Student: The target is a putative TIGR02646 family protein from Leptotrichia.

Target sequence: MITEIFLTSCSDENTCGHWKQSDWDNKLFINPVEENPEEYFSYSIRTGKIIPKEEIGLKYEKAIKTIEILNLNENKLCEYRKKYINQIINSIRNFKNDDEKIEIINYFDELPTLKKFLIGNIKIL

Starting minibinder: SEMERQIRGAIGRFLYLKGIVMADIEKLKPMSPNSPEYQRKMKKSQRFMAFIMRLLIKGIREAL

A model of the two together, with the target as the first chain:
């Protein structure tokens, strides 16, 4: 979902040529073809919100603008992420072995970026 | 006994995960069994069922 939302059509040569004349450094949109969204975004496990990974700087500004423009924290999206997070937490919380927990998490197909974030934060789940 | 409690715990964890897998398999019923997506998802569910069976056996063995 996030990666497909980032794709702005550049099917017109005049539009693409205009972009070459624009200062790329001034664009606050994240280009998913050339940039890794994981460098810009993190998650709130409690609320299901997407949040900036950095606290200040260009990456923070790009993340904030992207979240705003694409409405990434619309209520239905946040609730969807919360339900997914809760399902994963309920599936693993009675296990002690982190490798077993990770294999359980990998069974779920949805929201691959959020899933990767949860695996990276297995100790706090 | 403590052994009985540990075995019931292992069974409980297994039944919870089995319920999830069985619900996923139920979602596959409207799909053509010959479709690549059906075959991929069914194989994935079967591999995960084998995995949670191994977790059950491990939990029982650790209680003994």

Tutor: All structures and binding effects discussed here are computed predictions, not laboratory measurements.

Student: What does Leu17Phe + Lys58Arg do to the binder?

Tutor: It is predicted to be harmful, so the starting design remains the incumbent, our best so far. Leu17, in the binder's first helix, rests against target Ser91, Phe95 and Ile104, while Lys58, in the second, forms a salt bridge with target Glu100. The variant cannot be placed reliably; a rigid ring may fit leucine's site poorly, but either swap could be responsible.

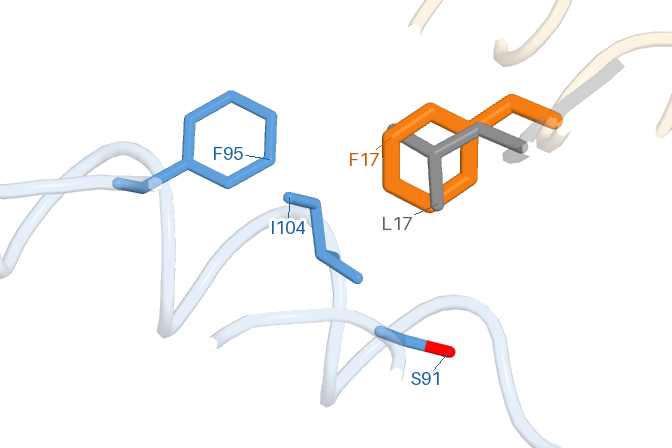
Leu17Phe is shown beside target Ser91, Phe95 and Ile104, with the old side chain gray, the new one orange and target residues blue. Throughout, dashed lines are the polar contacts of just the one model drawn; only those that persist from model to model count as bonds in the text.

Student: What about Phe48Trp + Leu55Ile?

Tutor: Predicted affinity falls sharply. From the second helix, Phe48 normally meets target Ile104 and Tyr107, and Leu55 meets target Phe95 and Glu100. Both replacements are hydrophobic, yet no dependable arrangement emerges, suggesting that shape matters too.

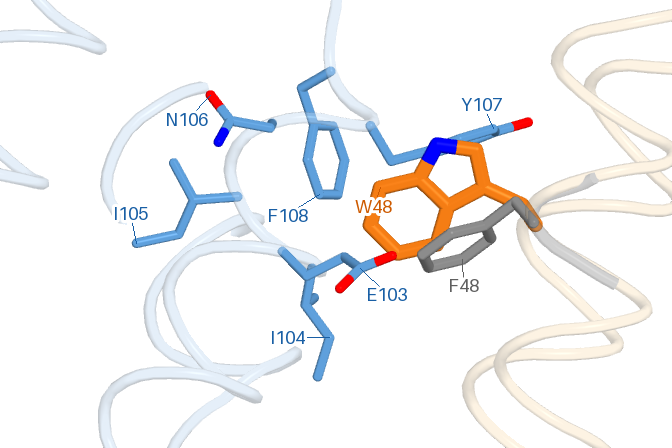
Phe48Trp is overlaid on the incumbent's pose near target Ile104, Tyr107 and Phe108.

Student: And Gly9Ser alone?

Tutor: It is predicted to improve binding and joins the incumbent. Neither residue holds a steady contact with the target, so contacts don't explain the gain. Replacing flexible glycine may steady the first helix.

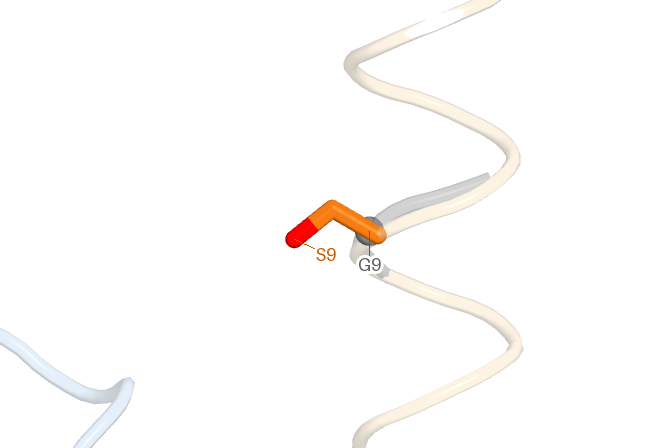
Gly9Ser is shown with no target residue close enough to draw.

Student: How does Leu17Asn + Phe51Trp fare?

Tutor: This is expected to be a much weaker binder, and its placement is uncertain. Polar asparagine probably suits the oily target residues Phe95 and Ile104 less than leucine does. However, the swap at binder Phe51, which lies against target Glu103, may also contribute.

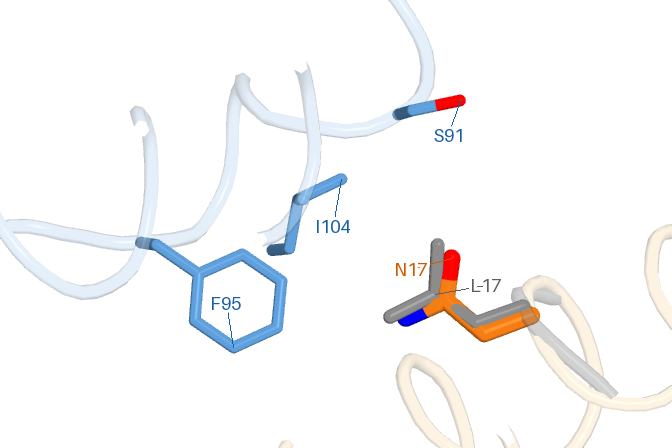
Leu17Asn is overlaid on the incumbent's pose beside target Ser91, Phe95 and Ile104.

Student: What happens with Arg40Lys?

Tutor: Predicted affinity falls. Arg40, in the second helix, grazes target Asp109, whereas lysine keeps the charge but makes no lasting contact, perhaps because its reach is shorter. A new contact between binder Val21 and target Tyr107 does not compensate.

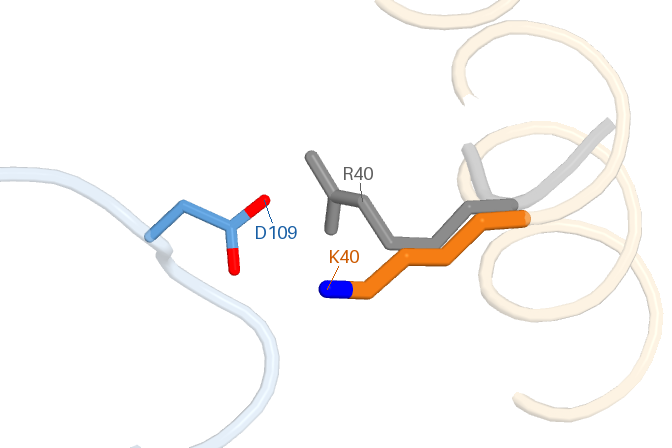
Arg40Lys appears with target Asp109.

Student: And Ser45Pro?

Tutor: It is predicted to be very harmful. Both residues only brush target Tyr107, so the contacts reveal little. Proline lacks the backbone hydrogen needed for helical hydrogen bonding and may distort the second helix.

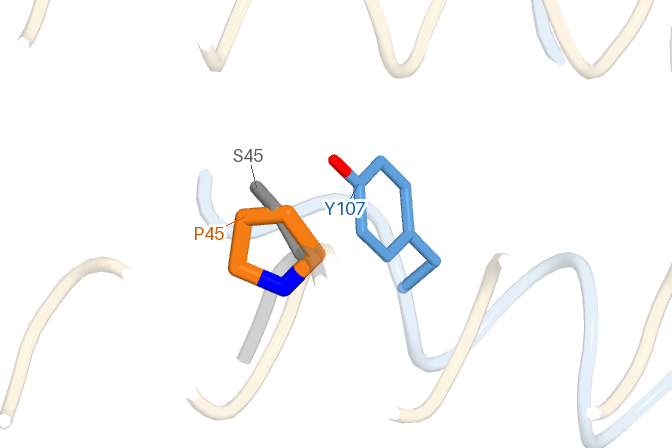
Ser45Pro appears beside target Tyr107.

Student: What comes of Phe51Trp + Lys58Arg?

Tutor: This step is predicted to impair binding. Tryptophan extends the contact from target Glu103 to Glu100 and Ile104, and arginine keeps the salt bridge to Glu100. Target Tyr107 even gains packing from binder Val21 and a hydrogen bond from binder Ser45. The contacts leave the loss unexplained: touching more of the target need not help.

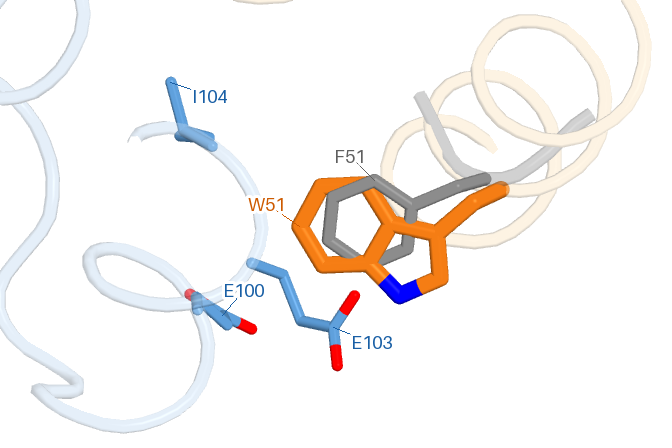
Phe51Trp is shown with target Glu100, Glu103 and Ile104.

Student: How about Tyr16Thr + Phe51Arg?

Tutor: Predicted affinity falls steeply, and no trustworthy complex emerges. In the incumbent, Tyr16 of the first helix covers target Asn90 and Ser91, which short threonine may struggle to do. Arginine might seem suited to target Glu103, but losing either aromatic ring could outweigh any charge attraction.

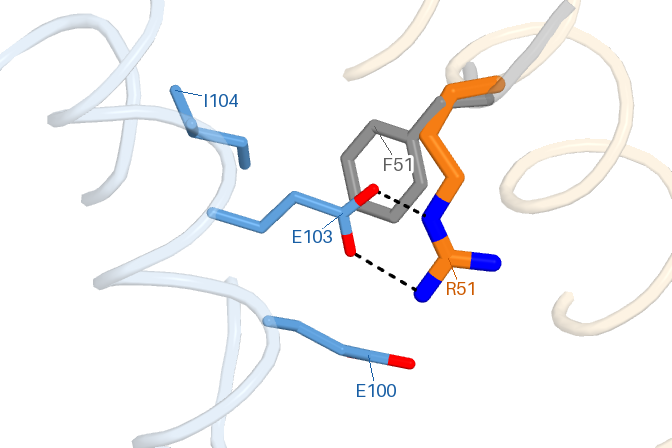
Phe51Arg appears with target Glu100, Glu103 and Ile104.

Student: What does Phe51Leu + Lys58Ala do?

Tutor: It is predicted to impair binding severely, leaving the binder's position unresolved. Alanine cannot form lysine's salt bridge with target Glu100, and leucine offers target Glu103 less surface than phenylalanine. Either loss could matter.

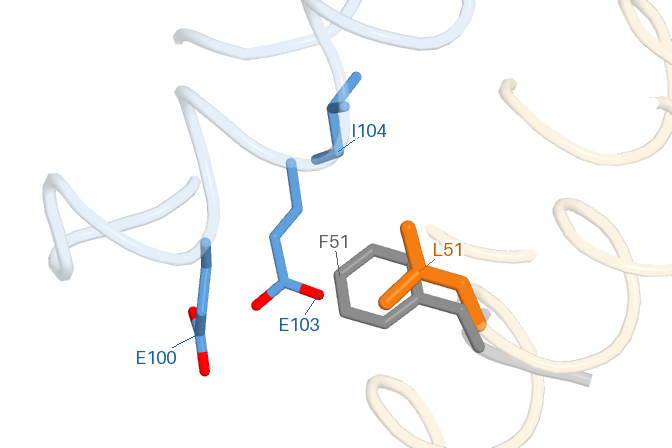
Phe51Leu is drawn near target Glu100, Glu103 and Ile104.

Student: And Arg13Tyr + Phe51Arg?

Tutor: The result is expected to be a far weaker binder, with no reliable fit. Arg13, in the first helix, normally leans on target Asn94 and Phe95, where a stiff ring may be awkward. Phe51Arg now features in two large losses, though never alone.

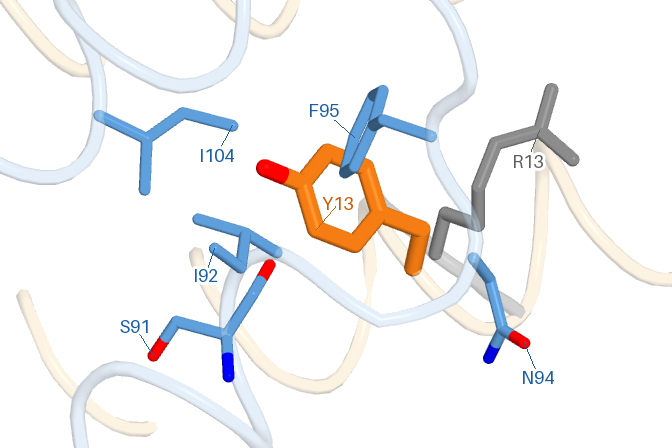
Arg13Tyr is overlaid on the incumbent's pose near target Ser91, Asn94 and Phe95.

Student: How does Ser45Leu turn out?

Tutor: Predicted affinity falls a long way. Serine sits at the edge of target Tyr107, and with leucine there the binder's placement becomes doubtful. Leucine is comfortable in helices, so its branched shape or lack of a hydroxyl is a likelier cause than backbone distortion.

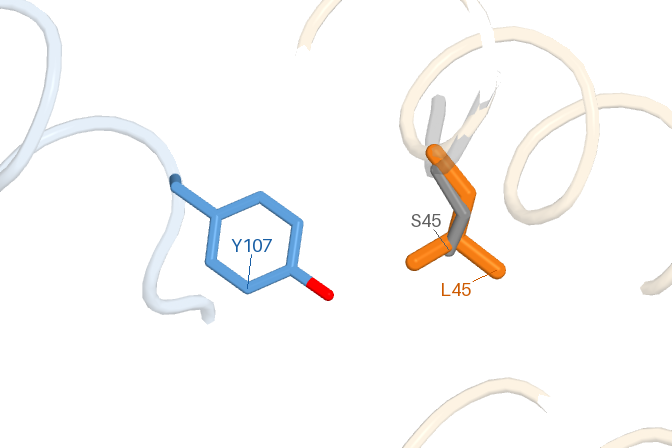
Ser45Leu is shown beside target Tyr107.

Student: What about Arg13Gly + Met53Lys?

Tutor: Predicted affinity rises, and both swaps join Gly9Ser in the incumbent. Glycine only skims target Asn94 and Phe95, while position 53, in the second helix, has no steady target contact before or after. Binder Ser9 now hydrogen-bonds to target Asn94, and target Tyr107 gains packing from binder Val21 and a hydrogen bond from binder Ser45. Removing arginine's bulk may let the helices settle differently, but the two swaps' contributions cannot be separated.

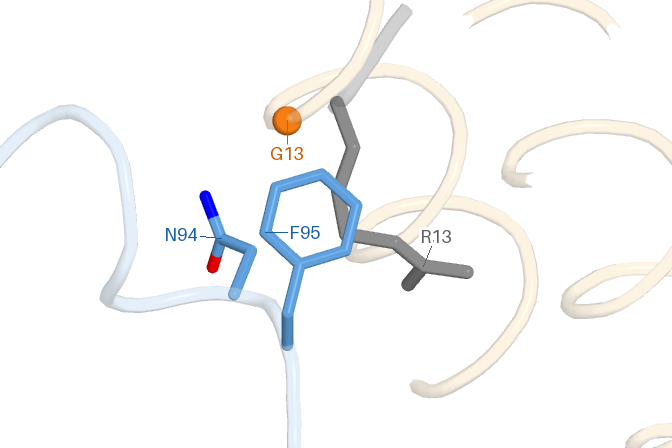
Arg13Gly appears with target Asn94 and Phe95.

Student: What happens with Lys44Gly + Phe51Met?

Tutor: The pair is predicted to be very harmful. Lys44, in the second helix, lies along target Tyr107, hydrogen-bonds to its backbone and forms a salt bridge with target Asp109. Glycine keeps only a faint touch on Tyr107, whereas methionine still meets target Glu103 as phenylalanine does. That points toward the lost lysine, though this step does not isolate it.

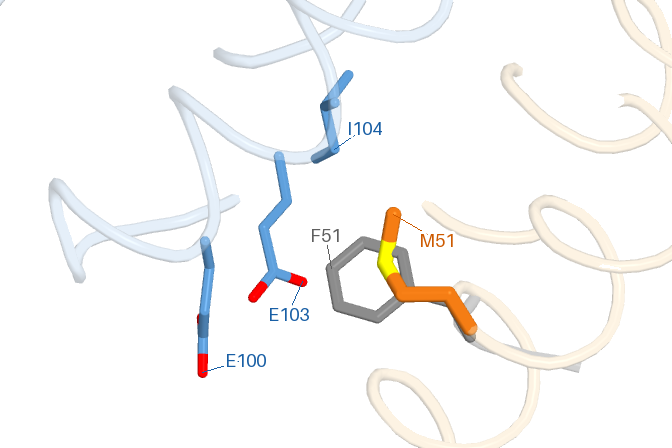
Phe51Met is drawn with target Glu100, Glu103 and Ile104.

Student: And Phe48Leu + Lys58His?

Tutor: This is expected to be a much weaker binder, without a well-defined position on the target. Leucine may cover target Ile104 and Tyr107 less well than the ring does. Histidine, shorter than lysine and mostly uncharged, is probably also a poor partner for target Glu100.

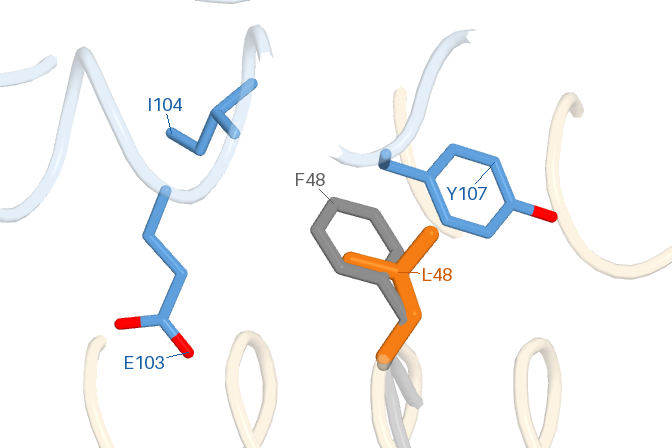
Phe48Leu is overlaid on the incumbent's pose near target Glu103, Ile104 and Tyr107.

Student: What comes of Ser45Tyr + Leu64Gln?

Tutor: It is predicted to be helpful, and the incumbent takes both swaps. Tyrosine trades serine's hydrogen bond to target Tyr107 for packing against it, while binder Asp24 stops packing there but keeps its own hydrogen bond. Position 64, at the binder's tail, makes no lasting target contact either way. Contact between the two tyrosines plausibly helps, though a more polar tail may contribute.

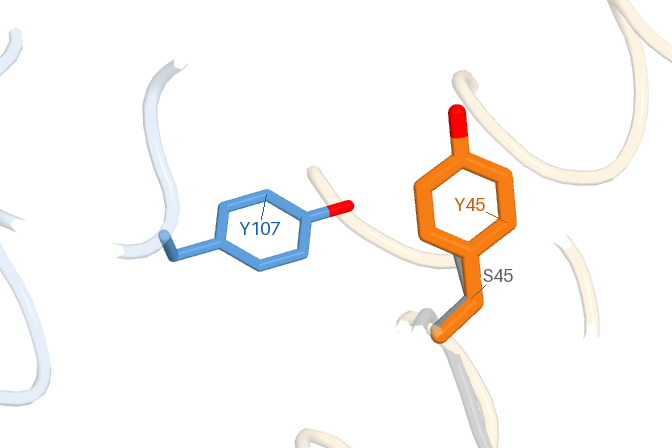
Ser45Tyr is shown next to target Tyr107.

Student: How does Ile20Val + Val21Glu fare?

Tutor: It is predicted to impair binding greatly, and the complex becomes uncertain. From the first helix, Ile20 rests on target Phe108 and Val21 on target Tyr107. One swap shortens a hydrophobic side chain and the other brings a negative charge to this aromatic patch; either may spoil the fit.

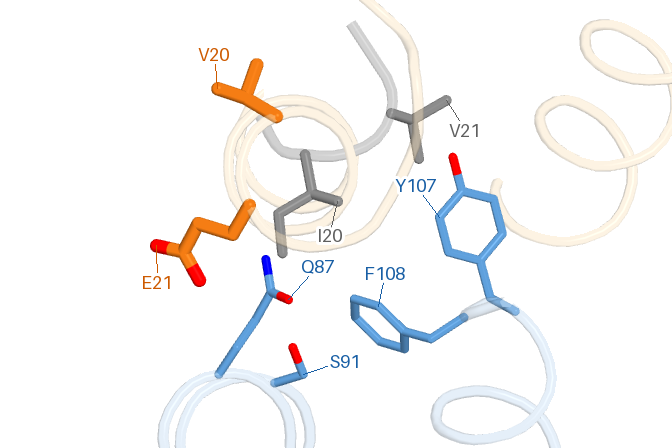
Ile20Val + Val21Glu is overlaid on the incumbent's pose near target Gln87, Ser91, Tyr107 and Phe108.

Student: What does Tyr45Arg do?

Tutor: It is predicted to be harmless but brings no clear gain, so the incumbent keeps tyrosine. Arginine also lies against target Tyr107, perhaps because its flat guanidinium group can stand in for a ring.

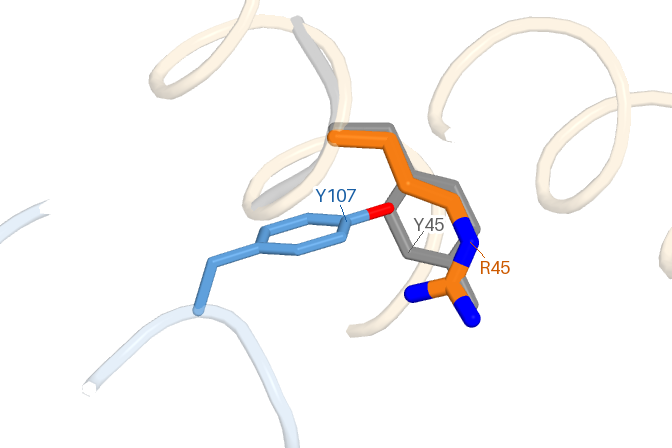
Tyr45Arg appears beside target Tyr107.

Student: Which design comes out best overall?

Tutor: The one carrying Gly9Ser + Arg13Gly + Ser45Tyr + Met53Lys + Leu64Gln. It is expected to be a far stronger binder than the start, and its interface is modelled with confidence.

Final sequence: SEMERQIRSAIGGFLYLKGIVMADIEKLKPMSPNSPEYQRKMKKYQRFMAFIKRLLIKGIREAQ

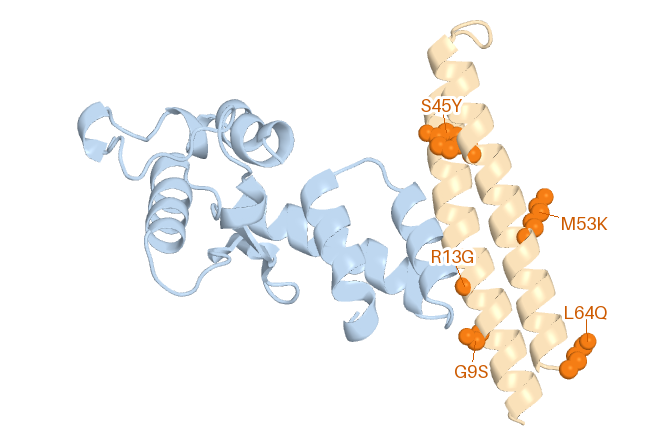
The whole final complex is shown with the target pale blue, the binder pale orange and the side chains that differ from the start as orange spheres.

Student: So what does this target want from a binder?

Tutor: The predictions favor a closely fitted hydrophobic core, with binder Leu17, Ile20, Val21, Phe48 and Leu55 covering target Phe95, Ile104, Tyr107 and Phe108. Beside it, they favor keeping aromatic Tyr16 on target Asn90 and Ser91, and Phe51 on target Glu103. Positive side chains at binder positions 44 and 58 pair with target Asp109 and Glu100, respectively.

Target Tyr107 also takes a hydrogen bond from binder Asp24 and packing from tyrosine or arginine at position 45. Near target Asn94, the best design has serine at 9 and glycine at 13, though that glycine is assessed only alongside Met53Lys.

The predictions argue against proline or leucine at 45, and lysine at 40. They also disfavor resizing the core residues, making them polar, replacing Phe51 or removing either salt bridge, although those lessons rest on paired swaps.